The target is a GCN5-related N-acetyltransferase from the Terrabacteria group.

Target sequence: MEHLTLRPASLSDASAIARLMEQLGYPTETQEMEERLTGLLSQSDYQTLVAERNRRIVGMIGLHVGHSYEKNGVYGQIVALVVEQAHQGQHIGSSLVAEGERWLKTRGVQIIIVNSGMHRQAAHRFYEHLGYQATGIRLVKTFA

Starting nanobody, numbered sequentially along the chain: EVQLVESGGGLVQAGGSLRLSCVASGITISKHQMAWYRQPPGNERDWVATIFFGDTWYADSVKGRFTVSRDNAKNTLYLQMNSLEPEDTATYYCWDALTRIWGQGTLVTVSS

All structures and effects on binding here are computed rather than measured, and may be mistaken.

Round 1. What does I29V/K31T/M34L/G54D do to the nanobody?

Prediction: It ranks far lower than the start. None of these positions, three in CDR1 and one in CDR2, holds a steady target contact, yet the variant cannot be placed reliably. Lost contacts do not explain this; altered loop shape might.

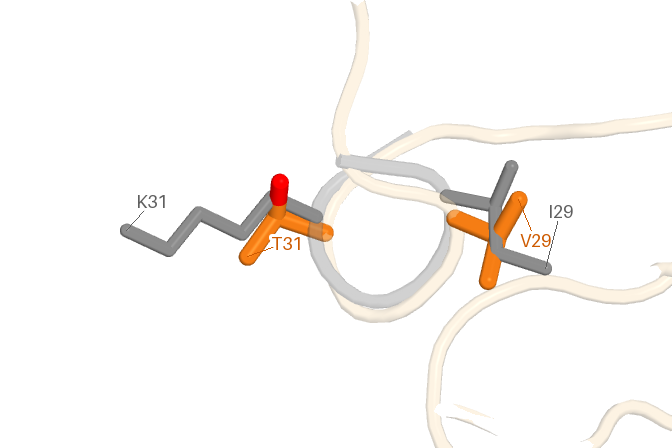
K31T and I29V on the earlier pose, with old side chains gray, new ones orange and no target residue (otherwise blue) near enough to draw. Only one of the repeated predictions is pictured each time, with dashes for its possible hydrogen bonds; only those that persist from model to model count as bonds in the text.

Round 2. How does T50Y/F52Y/W57F/L98Q fare?

Prediction: These swaps are expected to hurt badly. At the start, the binder's T50 rests on target P8, F52 on Q43 and S44, and L98 on T38 and S42. Binder W57 lies against target P8, Q47 and W103 and hydrogen-bonds to E99. With all four changed, no convincing complex emerges, and no single swap can be blamed.

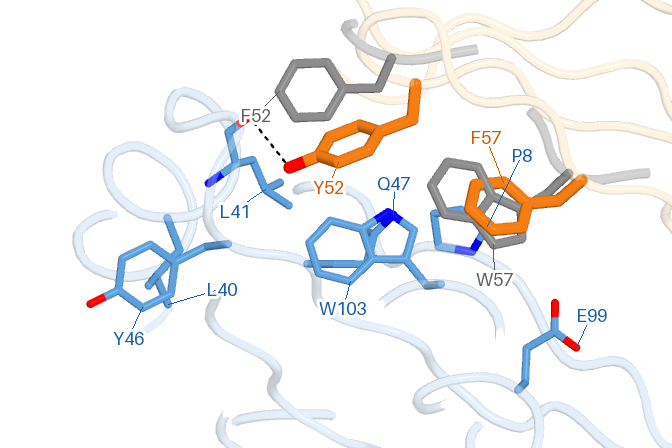
W57F and F52Y with target P8, L41, Q47, E99 and W103.

Round 3. What about T50Q/F52W/F53Y/L98V?

Prediction: This also ranks far lower. Three CDR2 side chains grow, including F53, which sits against target S44, while L98 in CDR3 shortens. Crowding is a possible cause, but the pose is too uncertain to tell.

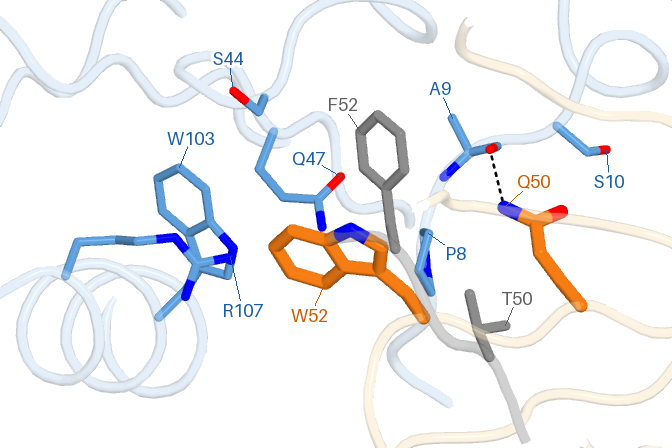
F52W and T50Q with target P8, A9, S44, Q47 and W103.

Round 4. What does T50Y do alone?

Prediction: It is expected to hurt severely, leaving no dependable pose. The binder's small threonine fits against target P8, and a tyrosine ring probably needs more room than is available. This swap could by itself account for round 2.

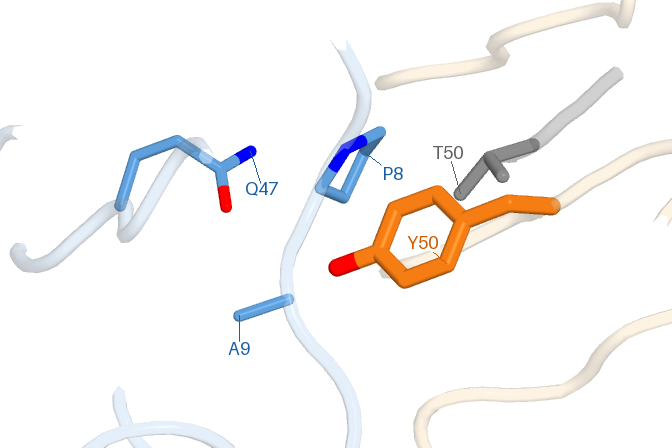
T50Y with target P8, A9 and Q47.

Round 5. How does T99I, in CDR3, compare?

Prediction: It ranks higher and becomes the current lead. Neither side chain steadily touches the target. Nearby, binder R100 gains contact with target S12, while framework D60 loses its packing against target H3. The benefit seems indirect, perhaps through how the more hydrophobic isoleucine settles the loop.

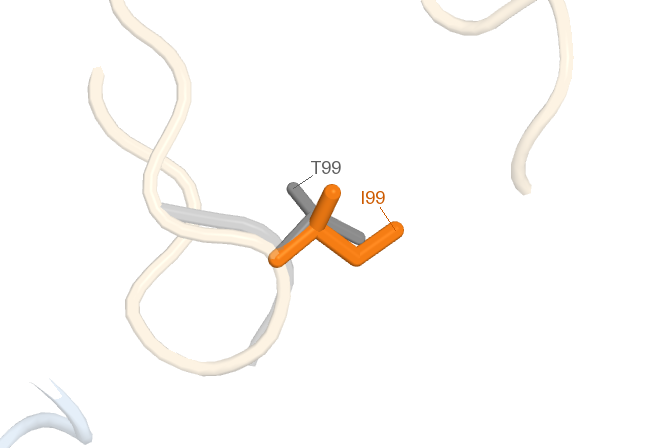
T99I, with no target residue near enough to draw.

Round 6. What happens with F52Q/W57F in CDR2?

Prediction: The pair ranks lower than the current lead. Binder F52 covers target L41 through S44, and glutamine trades that packing for a hydrogen bond to target Q47. The smaller ring at 57 keeps target P8 and W103 but loses Q47. Binder F53 spreads onto target S42 and Q43, while D55 stops packing against target W103 and R100 leaves target S12. The new contacts apparently fall short of replacing the old.

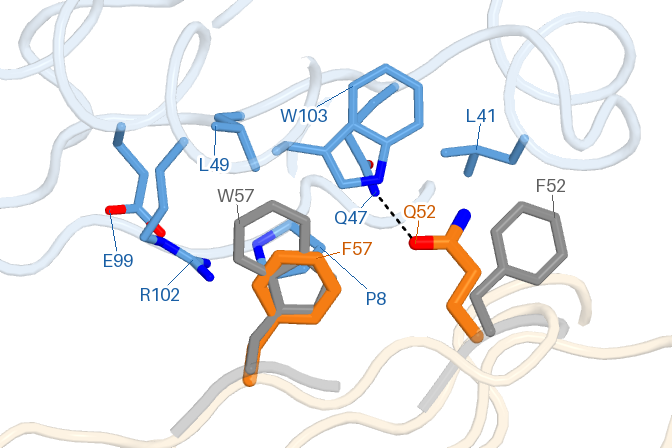
W57F and F52Q with target P8, L41, Q47, L49 and W103.

Round 7. And W57F by itself?

Prediction: It ranks far lower. Without the broad tryptophan ring against target P8, Q47 and W103, the binder finds no reliable position. Since round 6 suffers less, phenylalanine here seems to depend on its neighbors, including glutamine at 52.

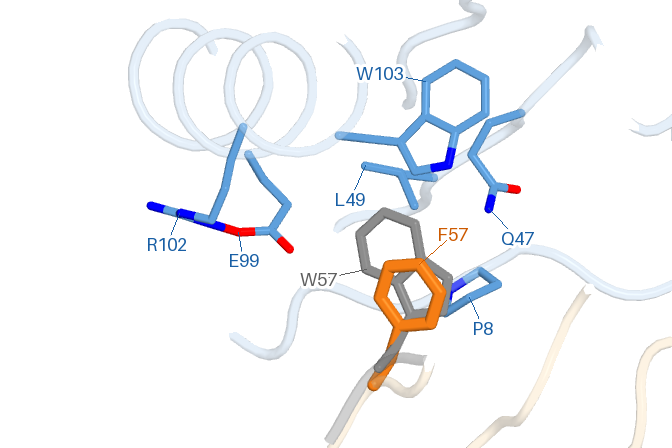
W57F with target P8, Q47, L49, E99 and W103.

Round 8. What is the effect of D55S in CDR2?

Prediction: The ranking is about level, and the swap is not kept. Serine retains the aspartate's hydrogen bond to target W103 but gives up packing on that ring and a salt bridge to target R107. Binder W57 picks up a hydrogen bond to target E99, and D60 returns to target H3. The salt bridge looks dispensable.

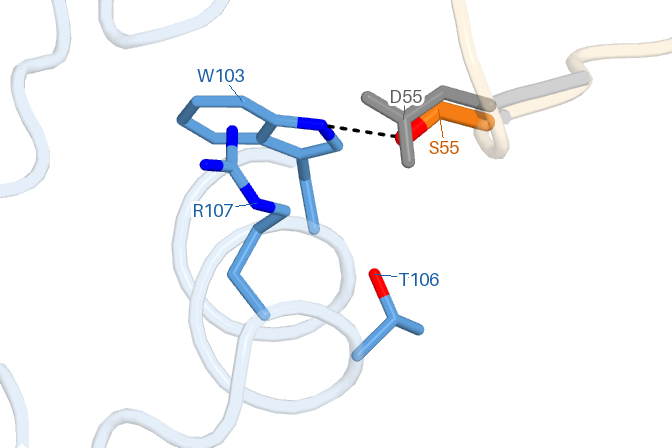
D55S with target W103, T106 and R107.

Round 9. Where does Q33Y/T50V/D55N/L98Y land?

Prediction: It ranks far below the current lead, with no trustworthy pose. Binder Q33 loses the amide that hydrogen-bonds to the backbone of target A9, and a bulky ring replaces L98 against target T38. The milder swaps alter the residues facing target P8 and W103. Any of the four could contribute.

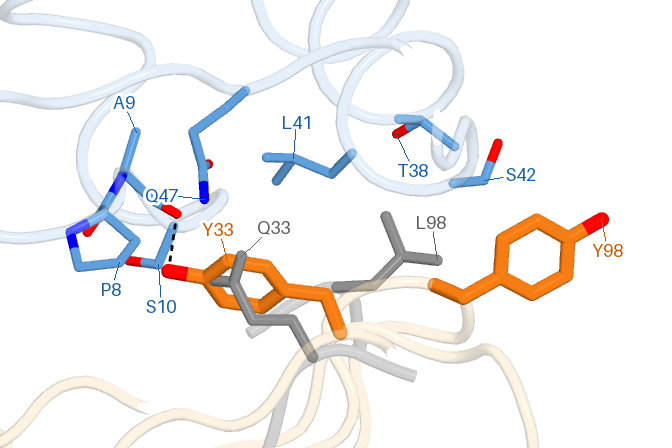
Q33Y and L98Y with target A9, S10, T38, L41 and S42.

Round 10. How does G54E/W57F do?

Prediction: It is expected to hurt greatly, and the model cannot settle on a complex. Binder G54 has no steady target contact, while W57 covers target P8, Q47 and W103. W57F alone does similar damage, so this says little about the glutamate.

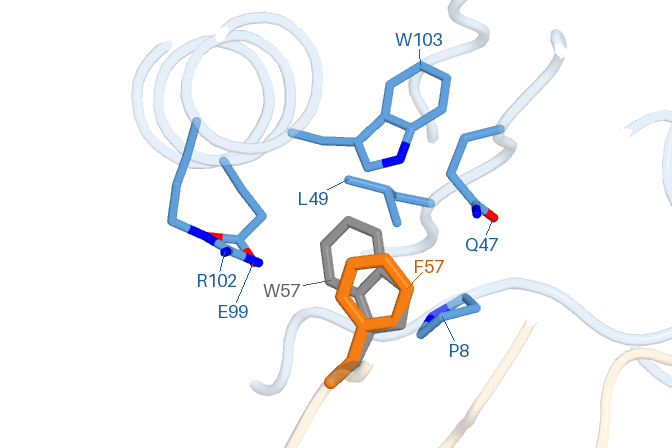
W57F on the earlier pose, with target P8, Q47, L49 and W103.

Round 11. What follows from D55Y/R100W?

Prediction: The design ranks far lower. Large aromatics replace two charged binder residues, removing D55's salt bridge to target R107 and R100's to target E34. No clear pose remains. Round 8 tolerates losing the first bridge, so added bulk or loss of the second is a likelier cause.

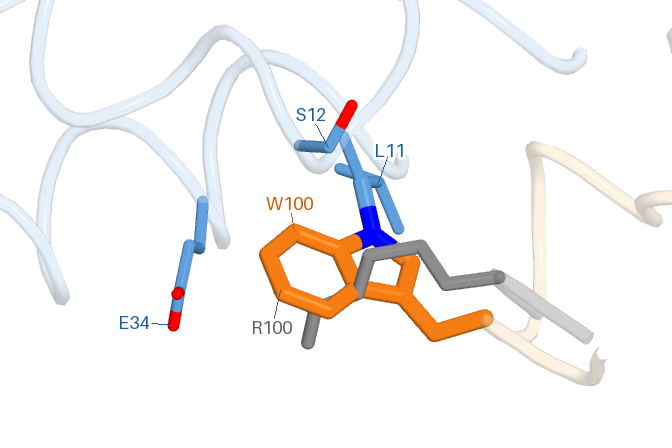
R100W with target L11, S12 and E34.

Round 12. What does F52I/R100E bring?

Prediction: A large loss is expected. Isoleucine only grazes target L41 and Q47, where phenylalanine covers L41 through S44. Glutamate at 100 still lies against target L11 and S12 and hydrogen-bonds to the S12 backbone, but it loses the salt bridge and may repel target E34. Binder F53 gains target S42 and Q43. However, D55 and L98 lose their packing on target W103 and T38, and A97 loses its backbone hydrogen bond to target L11.

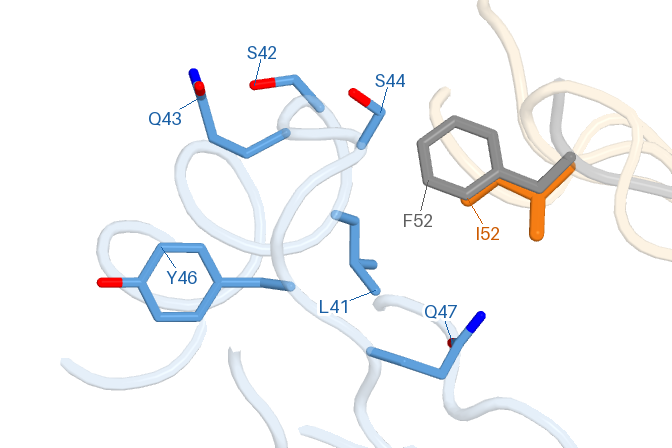
F52I with target L41, S42, Q43, S44 and Q47.

Round 13. How does S30R/F52Q/W57F/A97G compare?

Prediction: It ranks higher, and all four swaps pass into the current lead. Binder Q52 again hydrogen-bonds to target Q47, but F57 now reaches target L49 as well as P8, Q47 and W103. G97 gives up alanine's packing on target S10 while keeping the backbone bond to L11. Binder Q33 now touches target S10, and F53 extends over S42 and Q43. Position 30 makes no steady contact before or after.

The difference from round 6 is S30R/A97G, so one or both make the CDR2 pair favorable. Perhaps removing alanine's methyl group lets the binder sit differently, but neither swap is tested alone.

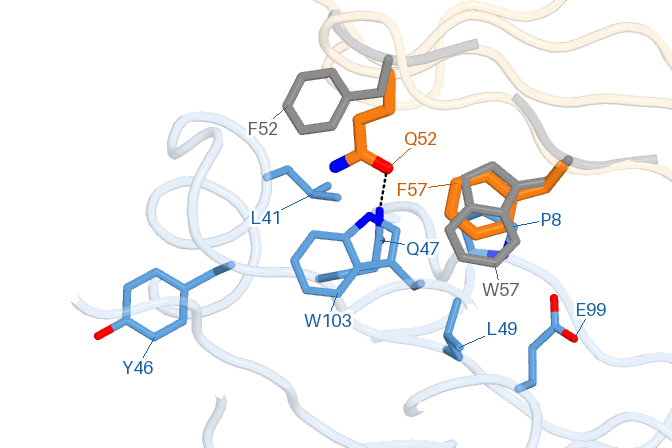
W57F and F52Q with target P8, L41, Q47, L49 and W103.

Round 14. What comes of F57L/G97T?

Prediction: The pair is expected to hurt heavily, and the pose becomes unreliable. Leucine removes the flat ring lying against target P8, Q47, L49 and W103. Threonine adds a branched side chain where the binder's backbone pairs with target L11. Either could spoil the fit.

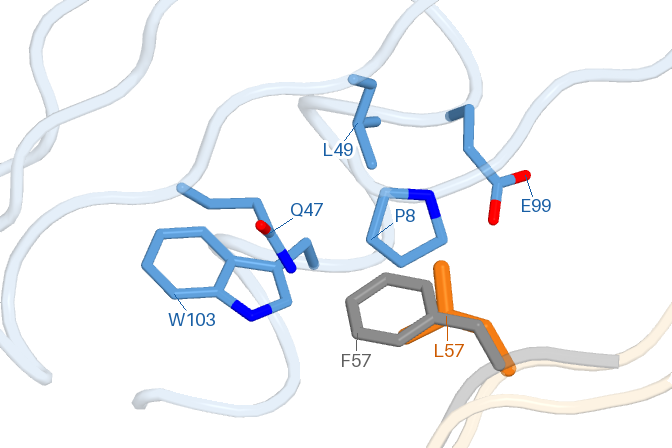
F57L with target P8, Q47, L49 and W103.

Round 15. What does M34L/D55S do?

Prediction: It ranks higher and becomes the current lead. Serine again keeps the hydrogen bond to target W103 while dropping the packing there and the R107 salt bridge. Binder position 34 has no steady target contact either way, so the contacts do not explain the gain. Leucine may improve the nanobody's core, but D55S is neutral only on an earlier design, so credit stays with the pair.

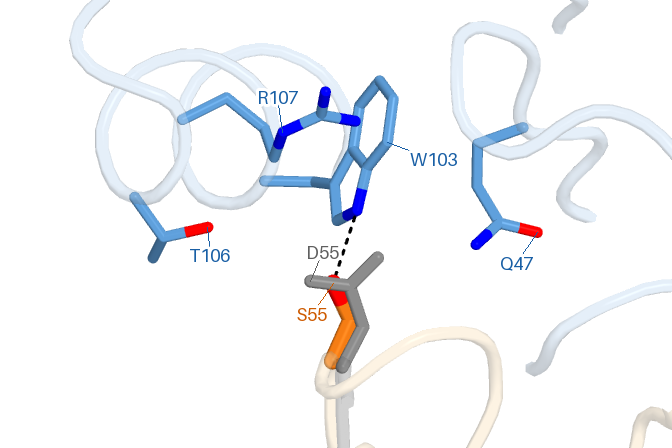
D55S with target Q47, W103, T106 and R107.

The best design carries S30R/M34L/F52Q/D55S/W57F/A97G/T99I and ranks far higher than the start, with a confidently predicted interface.

Final sequence: EVQLVESGGGLVQAGGSLRLSCVASGITIRKHQLAWYRQPPGNERDWVATIQFGSTFYADSVKGRFTVSRDNAKNTLYLQMNSLEPEDTATYYCWDGLIRIWGQGTLVTVSS

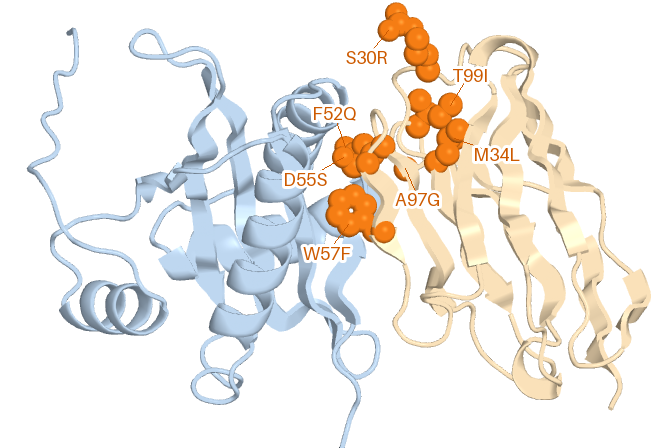
The whole final complex, with the target pale blue, the binder pale orange and the changed side chains as orange spheres.

The predictions favor an aromatic at binder 57 against target P8 and W103, a small residue such as threonine at 50, and a small hydrogen-bonding side chain at 55. Glutamine at 52, bonded to target Q47, and phenylalanine at 57 are favored only alongside S30R/A97G, with F53 covering target S42 to S44. In CDR3, they favor glycine or alanine at 97 pairing with the backbone of target L11, leucine at 98 against T38, isoleucine at 99, and arginine at 100 facing E34.

Binder Q33 holds the backbone of target A9. The framework contributes too, though no round varies it: E44 and D46 form salt bridges with target R55, W47 lies on target T5 and R7, and D60 on target H3.

The predictions disfavor tyrosine at 50 and W57F alone. With less certainty, since these come in combinations, they also disfavor bulky rings at 33, 55 and 98, losing the ring at 57, and giving up the positive charge at 100.